# Recognizing an aromatic and acidic surface on a Rhizobium DUF982 protein

Exposed aromatic rings invite nonpolar contact, while carboxylates and open backbone need polar partners if they are to give up their water. An antibody Fv meets both demands on this DUF982 domain-containing protein from Rhizobium, where the site spans an N-terminal loop and neighboring helices. Every structure and outcome here is computed, with no measured affinity behind it.

Target sequence: MQWWKQPVIIKTNRLGERMVIESTEGATDFLLSHWPQNSSGYAFTAAKVVLLEAFDGKRQWPDARQALIAALNEANIAFSEG

Starting Fv: VH: QVQLQQSGPGLVKPSGTLSLTCAVSGASISGGAWWSWVRQSPGRGLEWIGGIFFSVMIKYSPSLKSRVTMSVDQPKNQFSLHLTSVTAADTAVYYCARLEGRTVYWGQGTLVTVSS VL: DIQLTQSPSSLSVSVGDRVTITCRASQAIDFNLAWYQQKPGKAPKLLLYAADKLQSGVPSRFSGSGSGTDFTLTISSLQPEDFATYYCQHQNGLPFFGGGTKVEIK

Predicted complex (target, then binder):
Amino acid sequence: MQWWKQPVIIKTNRLGERMVIESTEGATDFLLSHWPQNSSGYAFTAAKVVLLEAFDGKRQWPDARQALIAALNEANIAFSEG
Amino acid sequence: QVQLQQSGPGLVKPSGTLSLTCAVSGASISGGAWWSWVRQSPGRGLEWIGGIFFSVMIKYSPSLKSRVTMSVDQPKNQFSLHLTSVTAADTAVYYCARLEGRTVYWGQGTLVTVSS
Amino acid sequence: DIQLTQSPSSLSVSVGDRVTITCRASQAIDFNLAWYQQKPGKAPKLLLYAADKLQSGVPSRFSGSGSGTDFTLTISSLQPEDFATYYCQHQNGLPFFGGGTKVEIK
């Protein structure tokens, strides 16, 4: 589990709940299983690559977190930074 | 509640194949979790064997990589361990485990003895 | 591959003692270290994750510190239920365990 020192807290309209992302594994699961349809662009594609590299141990948690944030901003998904 | 129930033979002949299965209840194997095997012998302490993050990645311990295979049976909600060419050094208690977020669930443990 | 070296391999201690166990990584691992407690015949129990974060339900006498290569588990005042073997584990990349530290009654 690649833990993040600073979480990302996502509030999605589809789920009606907050999702706390505090690891690269959690970010990967959100991107692959909970991403809204038709909300994918350059930052989403870049985030998948960065998360897989971090998942493989080739990048550290700040890169993974920043990539998720860029994808969330691109998709206009509301979040807060812990 | 998530429960992990192990099954498989407790006795394996030298040069044979060790095969264990972990049946999962209370959670889907396709969920965002690591599904892992760990073993323990008196001479080695805890040893991580490998882990699966479903549909994303499989990792194996480099010291076992040439002899180990892990797999998922999604319809049965189970995952399995196969270790080939066993010797007395593979005698251990084997645990399956689920790591999801901060939570670790363990199987009951299976003593596997390699008879010499 | 990252190797974890625990020291000491065993301790003889008394109830009420302050116990310190160290784990050294062969390469920098940031804070990606867990500590487990294991009693005979039982599966390991997670105590700390991310070097210093206490798992739910773990008593506050357990604490962790360190980053990079040198990590410490501390038990501030040992209780009778704390006699066990303790393992560190790398939490990122390949999750190898340390060799363990057995904490025994003096």
């Amino acid at each position: 589990m690649q833990w993040w020192k600073q979480p990302v807290i996502i509030k999605t309209n589809r789920l009606g709940e907050r999702m706390v992302i505090e690891s690269t594994e959690g970010a990967t699961d959100f991107l692959l299983s909970h991403w809204p349809q038709n909300s994918s662009g350059y930052a989403f594609t870049a985030a998948k690559v960065v998360l897989l590299e971090a998942f493989d141990g080739k990048r550290q948690w700040p890169d993974a977190r920043q990539a998720l944030i860029a994808a969330l901003n691109e998709a206009n998904i509301a979040f807060s930074e812990g | 509640q998530v429960q992990l129930q192990q099954s498989g033979p407790g006795l394996v002949k030298p040069s044979g194949t060790l095969s264990l299965t972990c049946a999962v209840s209370g959670a889907s194997i396709s969920g965002g979790a690591w599904w892992s095997w760990v073993r323990q012998s008196p001479g080695r302490g805890l040893e991580w064997i490998g882990g699966i993050f479903f549909s994303v990645m499989i990792k194996y311990s480099p010291s076992l990589k040439s002899r180990v295979t892990m797999s998922v049976d999604q319809p049965k909600n189970q995952f399995s361990l196969h270790l080939t060419s066993v010797t007395a050094a593979d005698t251990a208690v084997y645990y399956c485990a689920r790591l999801e977020g901060r939570t670790v669930y363990w199987g009951q443990g299976t003593l596997v003895t390699v008879s010499s | 591959d990252i190797q974890l070296t625990q020291s000491p391999s065993s301790l003889s201690v008394s109830v009420g003692d302050r116990v310190t166990i160290t784990c050294r990584a062969s390469q920098a691992i940031d804070f990606n270290l867990a500590w487990y407690q294991q009693k005979p015949g039982k599966a390991p129990k997670l105590l700390l994750y991310a070097a210093d974060k206490l798992q739910s339900g773990v008593p506050s006498r357990f604490s962790g510190s360190g980053s990079g290569t040198d990590f410490t588990l501390t038990i501030s005042s040992l209780q009778p239920e704390d006699f066990a073997t303790y393992y560190c584990q790398h939490q990122n990349g390949l999750p190898f365990f340390g060799g363990g530290t057995k904490v025994e009654i003096k």

Numbering is sequential along each chain. Antibody residues are marked heavy or light, and all others belong to the target. Each mutant is compared with the parent sequence, the best design up to that point.

## 1. Heavy Leu99Gln

Heavy Leu99, in CDR-H3, rests against target Met1. The substitution is favored by the calculation and enters the parent sequence. Glutamine keeps that contact, and light Gln91 gains a hydrogen bond to Trp3. An amide may suit the polar surroundings of the chain terminus better than leucine.

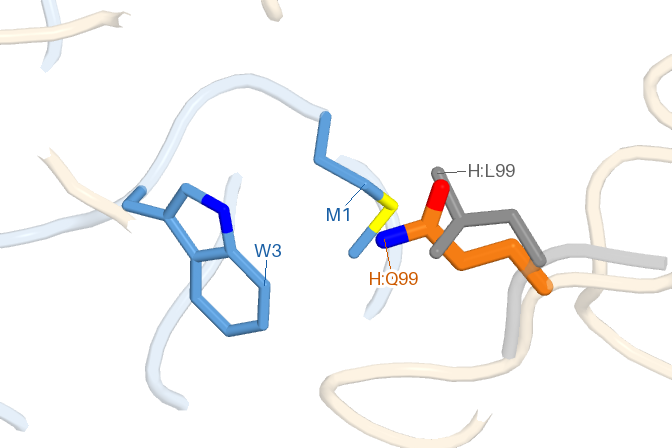
Heavy Leu99Gln beside Met1 and Trp3, with the old side chain gray, the new one orange and target residues blue. Only one of the repeated predictions is pictured each time, with dashes for its possible hydrogen bonds; the description keeps to bonds found in a majority of the models.

## 2. Heavy Arg102Tyr + light Phe31Lys

Heavy Arg102 (CDR-H3) lies against Trp3 and forms a salt bridge with Glu22, while light Phe31 (CDR-L1) contacts Trp3, Lys5 and Trp61. The mutant scores far below the parent sequence. No reliable binding arrangement emerges, plausibly because an ion pair and an aromatic contact are removed together.

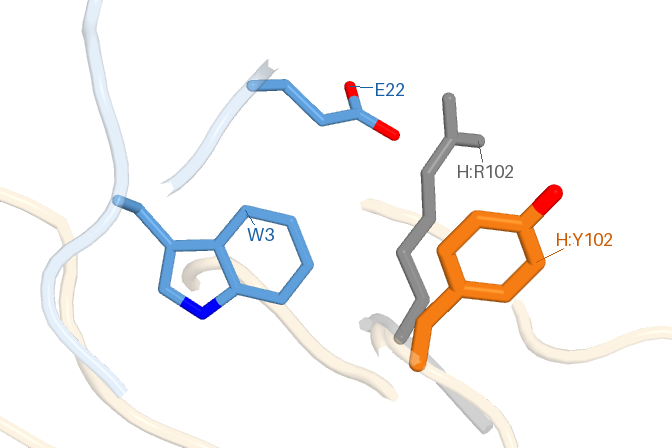
Heavy Arg102Tyr with target Trp3 and Glu22.

## 3. Heavy Met57Leu + light Phe31Tyr

Heavy Met57 (CDR-H2) touches Phe55, and light Phe31 meets Trp3, Lys5 and Trp61. A large predicted loss follows. Leucine still reaches Phe55. Tyrosine hydrogen-bonds to Trp61 and the Trp3 backbone but no longer packs against Trp3. The polar bonds may not repay that packing, although leucine could share the blame.

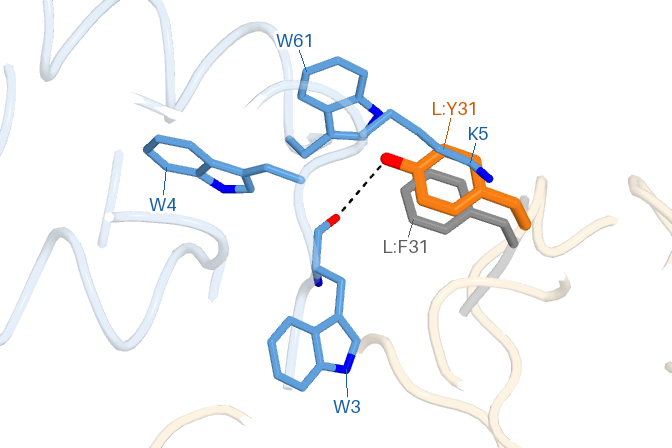
Light Phe31Tyr among target Trp3, Trp4, Lys5 and Trp61.

## 4. Heavy Gly32Ala + light Phe31Leu

Heavy Gly32 (CDR-H1) only grazes Asp29, while light Phe31 sits against Lys5 and the tryptophans. The pair is strongly disfavored by the calculation. Alanine now presses on Asp29 and leucine keeps the ring's partners, so the contacts offer little explanation. A methyl group beside a carboxylate could be costly, as could the missing ring.

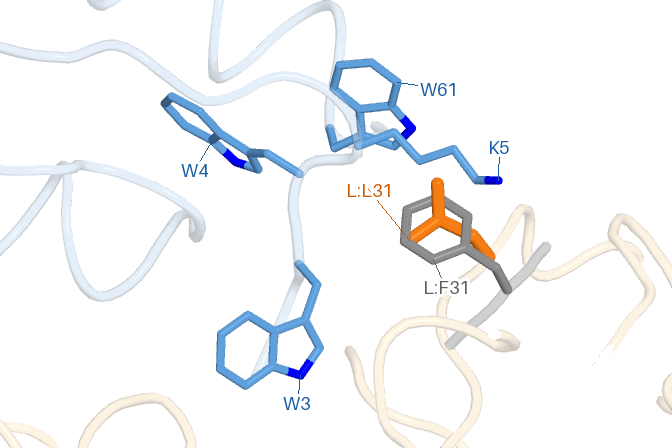
Light Phe31Leu among target Trp3, Trp4, Lys5 and Trp61.

## 5. Light Asn32Gln + Gln91Ser

Light Asn32 (CDR-L1) hardly reaches Met1 and Trp3. Light Gln91 (CDR-L3) pairs backbone to backbone with Met1 and hydrogen-bonds to Trp3. The result is a predicted gain, and both substitutions are carried forward.

The longer light Gln32 contacts Gln2 and Trp3 and bonds to the Trp3 backbone. Light Ser91 keeps the backbone pairing and trades the Trp3 bond for another to the Met1 backbone. Together they probably hold the terminus more securely. Elsewhere, heavy Phe53 reaches Thr28, and heavy Glu100 comes near the like-charged Asp29.

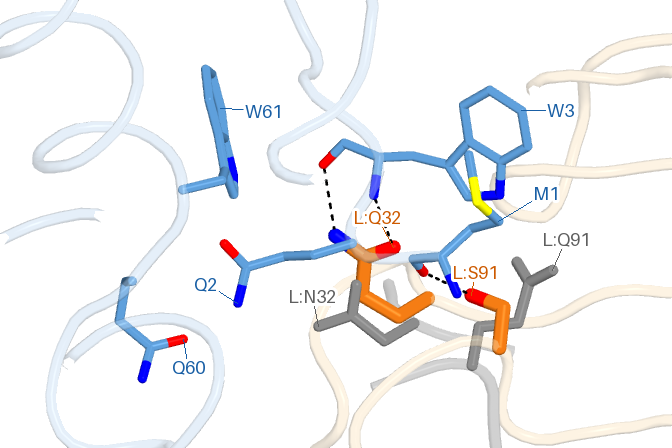
Light Asn32Gln + Gln91Ser with target Met1, Gln2, Trp3, Gln60 and Trp61.

## 6. Heavy Phe54Leu

Heavy Phe54 (CDR-H2) covers Asp29 and Leu32. The substitution is predicted to be tolerated, without displacing the parent sequence. Leucine retains only Asp29, and heavy Glu100 is no longer close to that carboxylate. The ring appears dispensable.

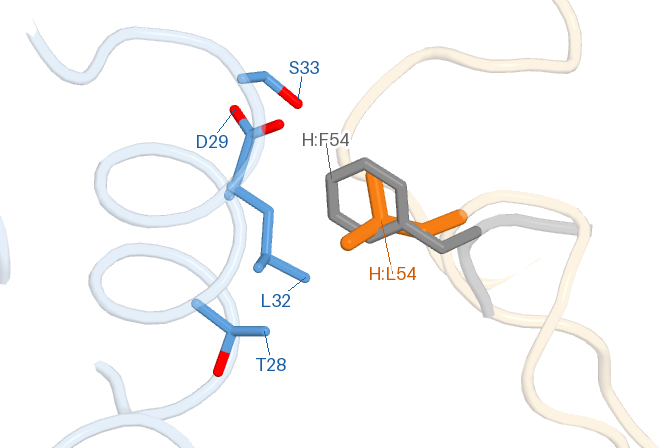
Heavy Phe54Leu near target Thr28, Asp29, Leu32 and Ser33.

## 7. Heavy Gly101Met + light Gln32Trp

Heavy Gly101 (CDR-H3) skims Met1 and Trp3, while light Gln32 touches Gln2 and bonds to the Trp3 backbone. The combination is predicted to be severely damaging. Both new side chains contact Trp3, but the backbone bond disappears and the binding orientation shifts. Heavy Trp34 loses its hydrogen bond to Glu25, and heavy Phe53 leaves Thr28 and Phe55. Added bulk around Trp3 probably forces the move.

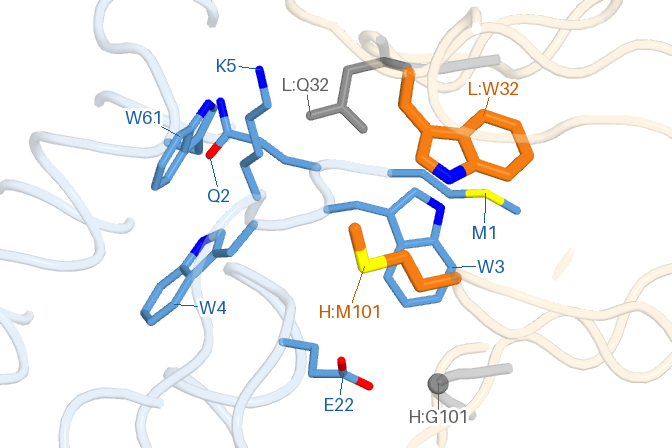
Light Gln32Trp + heavy Gly101Met beside target Met1 through Lys5, Glu22 and Trp61.

## 8. Heavy Met57Ser + heavy Arg102Phe + light Asp30Pro

Heavy Met57 contacts Phe55, heavy Arg102 engages Trp3 and Glu22, and light Asp30 (CDR-L1) brushes Trp61. This mutant scores below the parent sequence. Serine stays on Phe55 and proline scarcely meets Gln60. Phenylalanine preserves contact with Trp3 but cannot pair with Glu22, a likely cost that is not isolated here.

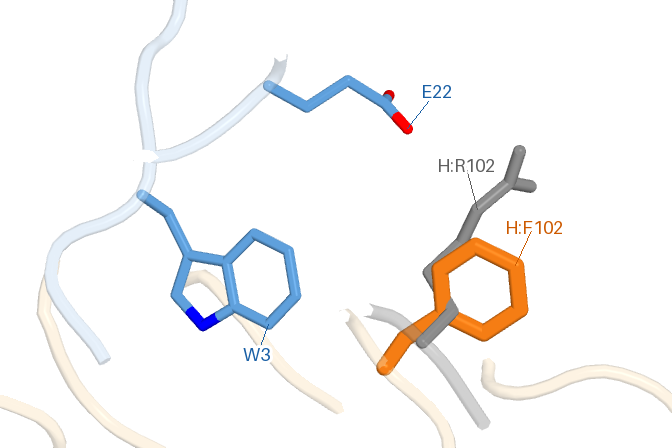
Heavy Arg102Phe with target Trp3 and Glu22.

## 9. Heavy Phe54Tyr + light Gln32Glu

Heavy Phe54 lies over Asp29 and Leu32, and light Gln32 holds Gln2 and Trp3. The calculation disfavors the pair. Tyrosine finds no stable contact, whereas glutamate reproduces those of glutamine. The loss may reflect the disengaged ring or the price of partly burying a charge.

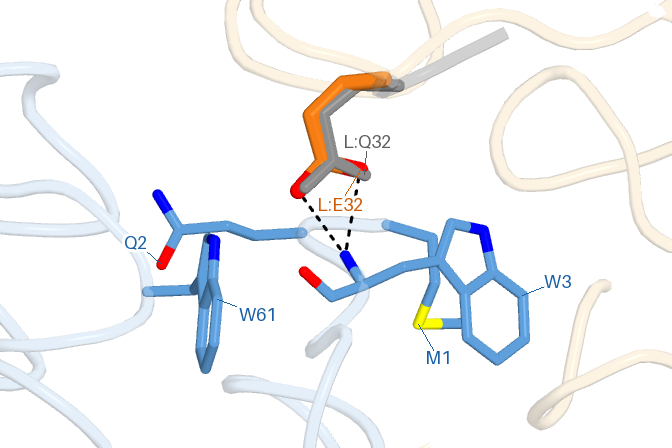
Light Gln32Glu with target Met1, Gln2, Trp3 and Trp61.

## 10. Heavy Phe54Asn + light Asp30Ala + light Asn92Asp

Heavy Phe54 touches Asp29 and Leu32, light Asp30 grazes Trp61, and light Asn92 (CDR-L3) rests on Gln2. The prediction is essentially unchanged, and the parent sequence stands. Asparagine just reaches Ser33, alanine has no lasting partner, and light Asp92 adds a hydrogen bond to Gln2. That bond may offset the lost packing.

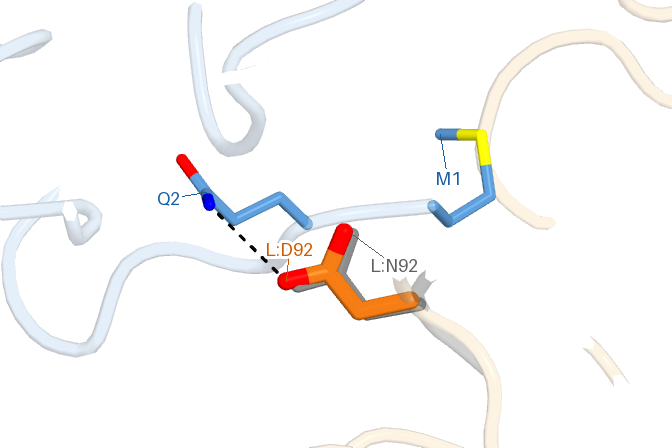
Light Asn92Asp with target Met1 and Gln2.

## 11. Heavy Phe54Leu + heavy Met57Ile + light Asn92Asp

Heavy Phe54 meets Asp29 and Leu32, heavy Met57 meets Phe55, and light Asn92 meets Gln2. The set is predicted to be advantageous and becomes the parent sequence.

Leucine contacts Thr28 and Asp29, isoleucine keeps Phe55, and aspartate again hydrogen-bonds to Gln2. Since heavy Phe54Leu alone is neutral, the benefit may come from the stiffer, branched isoleucine, the carboxylate's strength as an acceptor, or the combination.

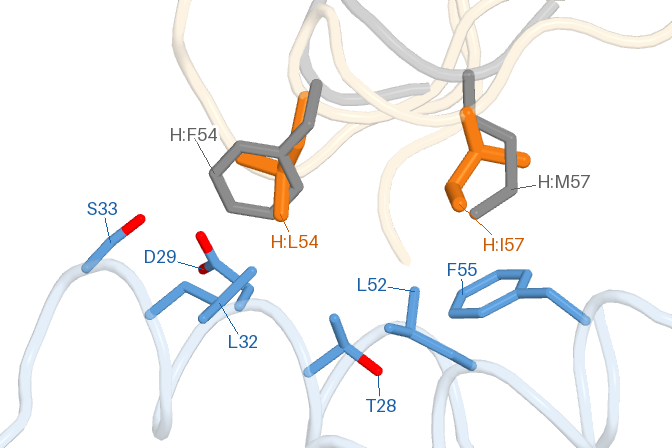
Heavy Phe54Leu + Met57Ile along target Thr28, Asp29, Leu32, Ser33, Leu52 and Phe55.

## 12. Heavy Arg102Tyr + light Asp30Met + light Ala50Thr

Heavy Arg102 pairs with Glu22 and shares Trp3 with light Ala50 (CDR-L2), while light Asp30 is marginally near Trp61. The predicted loss is large. Tyrosine and threonine both touch Trp3, and methionine reaches Gln60 and Pro62. However, the Glu22 salt bridge goes, as do light Tyr49's contact with Trp3 and light Ser91's backbone pairing with Met1. New peripheral contacts, including a heavy Lys59 salt bridge to Asp56, seem poor compensation.

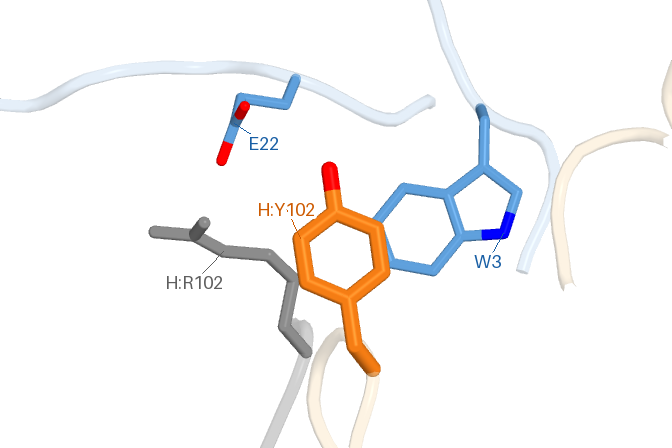
Heavy Arg102Tyr with target Trp3 and Glu22.

## 13. Light Ala50Trp

Light Ala50 sets its methyl group against Trp3. The substitution is disfavored by the calculation. Tryptophan touches the same residue and gains no other partner. The contacts leave the loss unexplained, though space beside Trp3 may be limited.

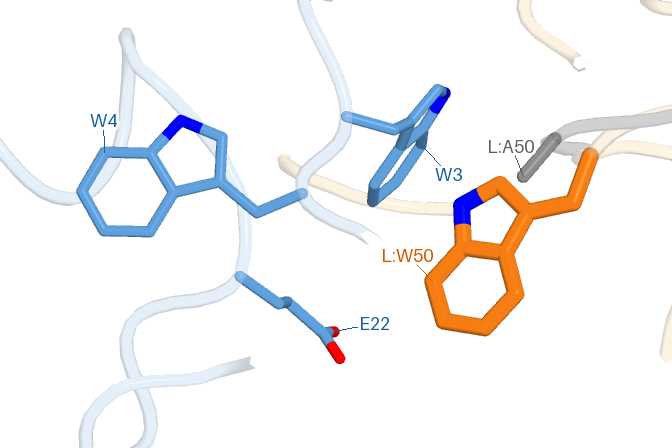
Light Ala50Trp near target Trp3, Trp4 and Glu22.

## 14. Heavy Phe53Val + light Phe31Tyr + light Ala50Val

Heavy Phe53 (CDR-H2) spans Glu25, Thr28 and Phe55. Light Phe31 contacts Trp3, Lys5 and Trp61, and light Ala50 touches Trp3. The mutant falls far below the parent sequence in the prediction. Heavy Val53 keeps only Phe55 and light Tyr31 only Lys5, while light Val50 reaches Trp3 and Lys5. Thinner packing on both sides of the site is the likely cause.

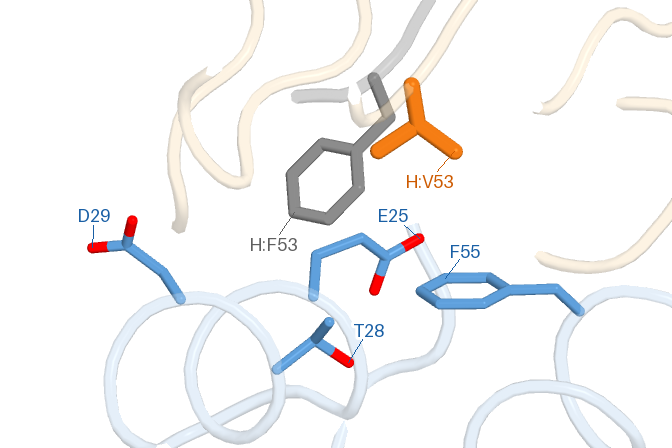
Heavy Phe53Val with target Glu25, Thr28, Asp29 and Phe55.

## 15. Heavy Leu54Arg + light Asp92Asn

Heavy Leu54 lies on Thr28 and Asp29, and light Asp92 hydrogen-bonds to Gln2. The changes are predicted to be damaging. Arginine forms a salt bridge with Asp29, touches Leu32 and bonds to Ser33. Asparagine, however, leaves Gln2 for Gln60, and light Ser91 loses its backbone pairing with Met1. An exposed ion pair may be worth less than the grip on the terminus.

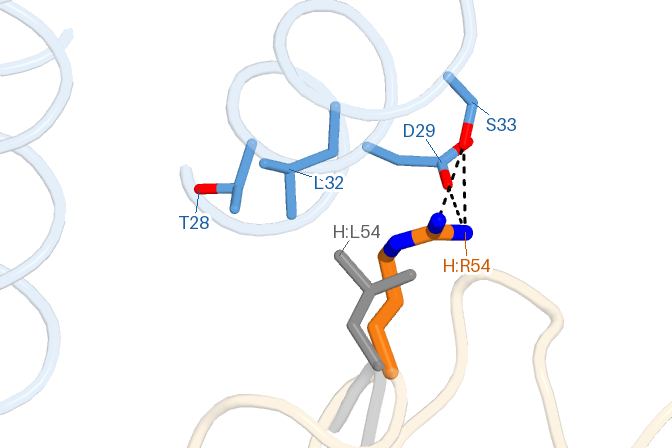
Heavy Leu54Arg near target Thr28, Asp29, Leu32 and Ser33.

## 16. Light Phe31Lys

Light Phe31 packs with Trp3, Lys5 and Trp61. Replacing it alone gives a predicted loss. Lysine makes no persistent contact, although light Asp30 gains a hydrogen bond to Trp61. The ring's packing is probably missed, and target Lys5 may repel the new charge.

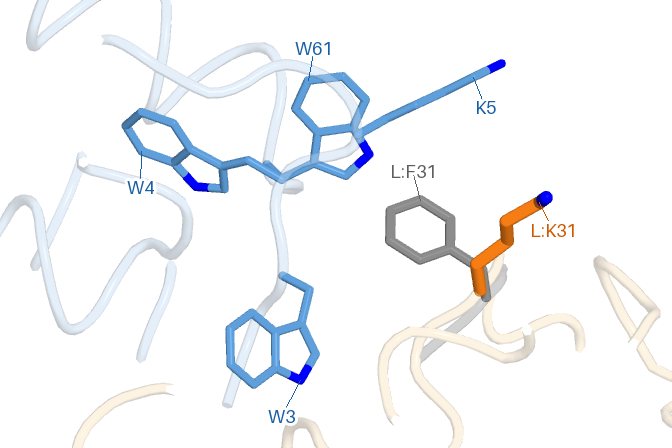
Light Phe31Lys among target Trp3, Trp4, Lys5 and Trp61.

## 17. Light Tyr49Ile

Light Tyr49, a framework residue, borders Trp3. The mutant scores level with the parent sequence, which is retained. Isoleucine keeps the contact, suggesting that nonpolar surface suffices here.

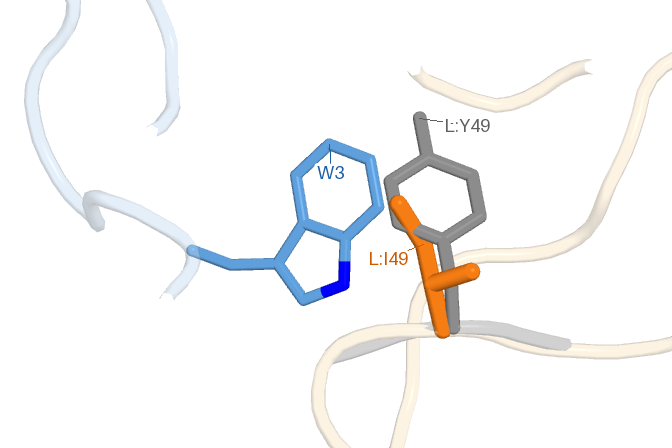
Light Tyr49Ile beside target Trp3.

## What the site asks of a binder

The best design is mutant 11, carrying heavy Phe54Leu + Met57Ile + Leu99Gln and light Asn32Gln + Gln91Ser + Asn92Asp. It scores far above the starting Fv, with a confidently modelled interface.

Final Fv: VH: QVQLQQSGPGLVKPSGTLSLTCAVSGASISGGAWWSWVRQSPGRGLEWIGGIFLSVIIKYSPSLKSRVTMSVDQPKNQFSLHLTSVTAADTAVYYCARQEGRTVYWGQGTLVTVSS VL: DIQLTQSPSSLSVSVGDRVTITCRASQAIDFQLAWYQQKPGKAPKLLLYAADKLQSGVPSRFSGSGSGTDFTLTISSLQPEDFATYYCQHSDGLPFFGGGTKVEIK

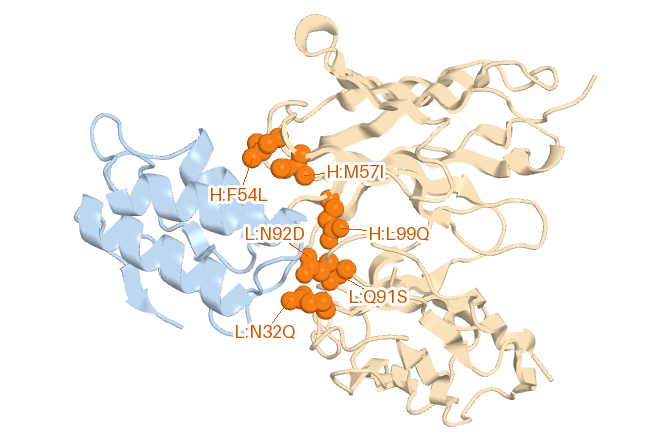
The whole final complex, with the target pale blue, the binder pale orange and side chains that differ from the start as orange spheres.

At the target's N terminus, the predictions favor polar side chains of suitable reach: heavy Gln99 against Met1, light Ser91 and Gln32 bonding to the backbone, and light Asp92 bonding to Gln2. Around Trp3 they favor phenylalanine at light 31, a small residue at light 50, and heavy Arg102, which also pairs with Glu22. Light 49 accepts tyrosine or isoleucine.

On the helical side, the favored design keeps aromatic heavy Trp34 and Phe53 over Glu25 and Phe55, with heavy Lys59 bonding to the Phe55 backbone. Heavy Trp34 and Lys59 are never varied, so their importance is inferred from contacts alone. Branched aliphatic residues serve at heavy 54 and 57.

The predictions discourage added bulk around Trp3, replacement of light Phe31 or heavy Arg102, and peripheral contacts gained at the expense of the terminal backbone bonds, although much of this evidence comes from combined substitutions.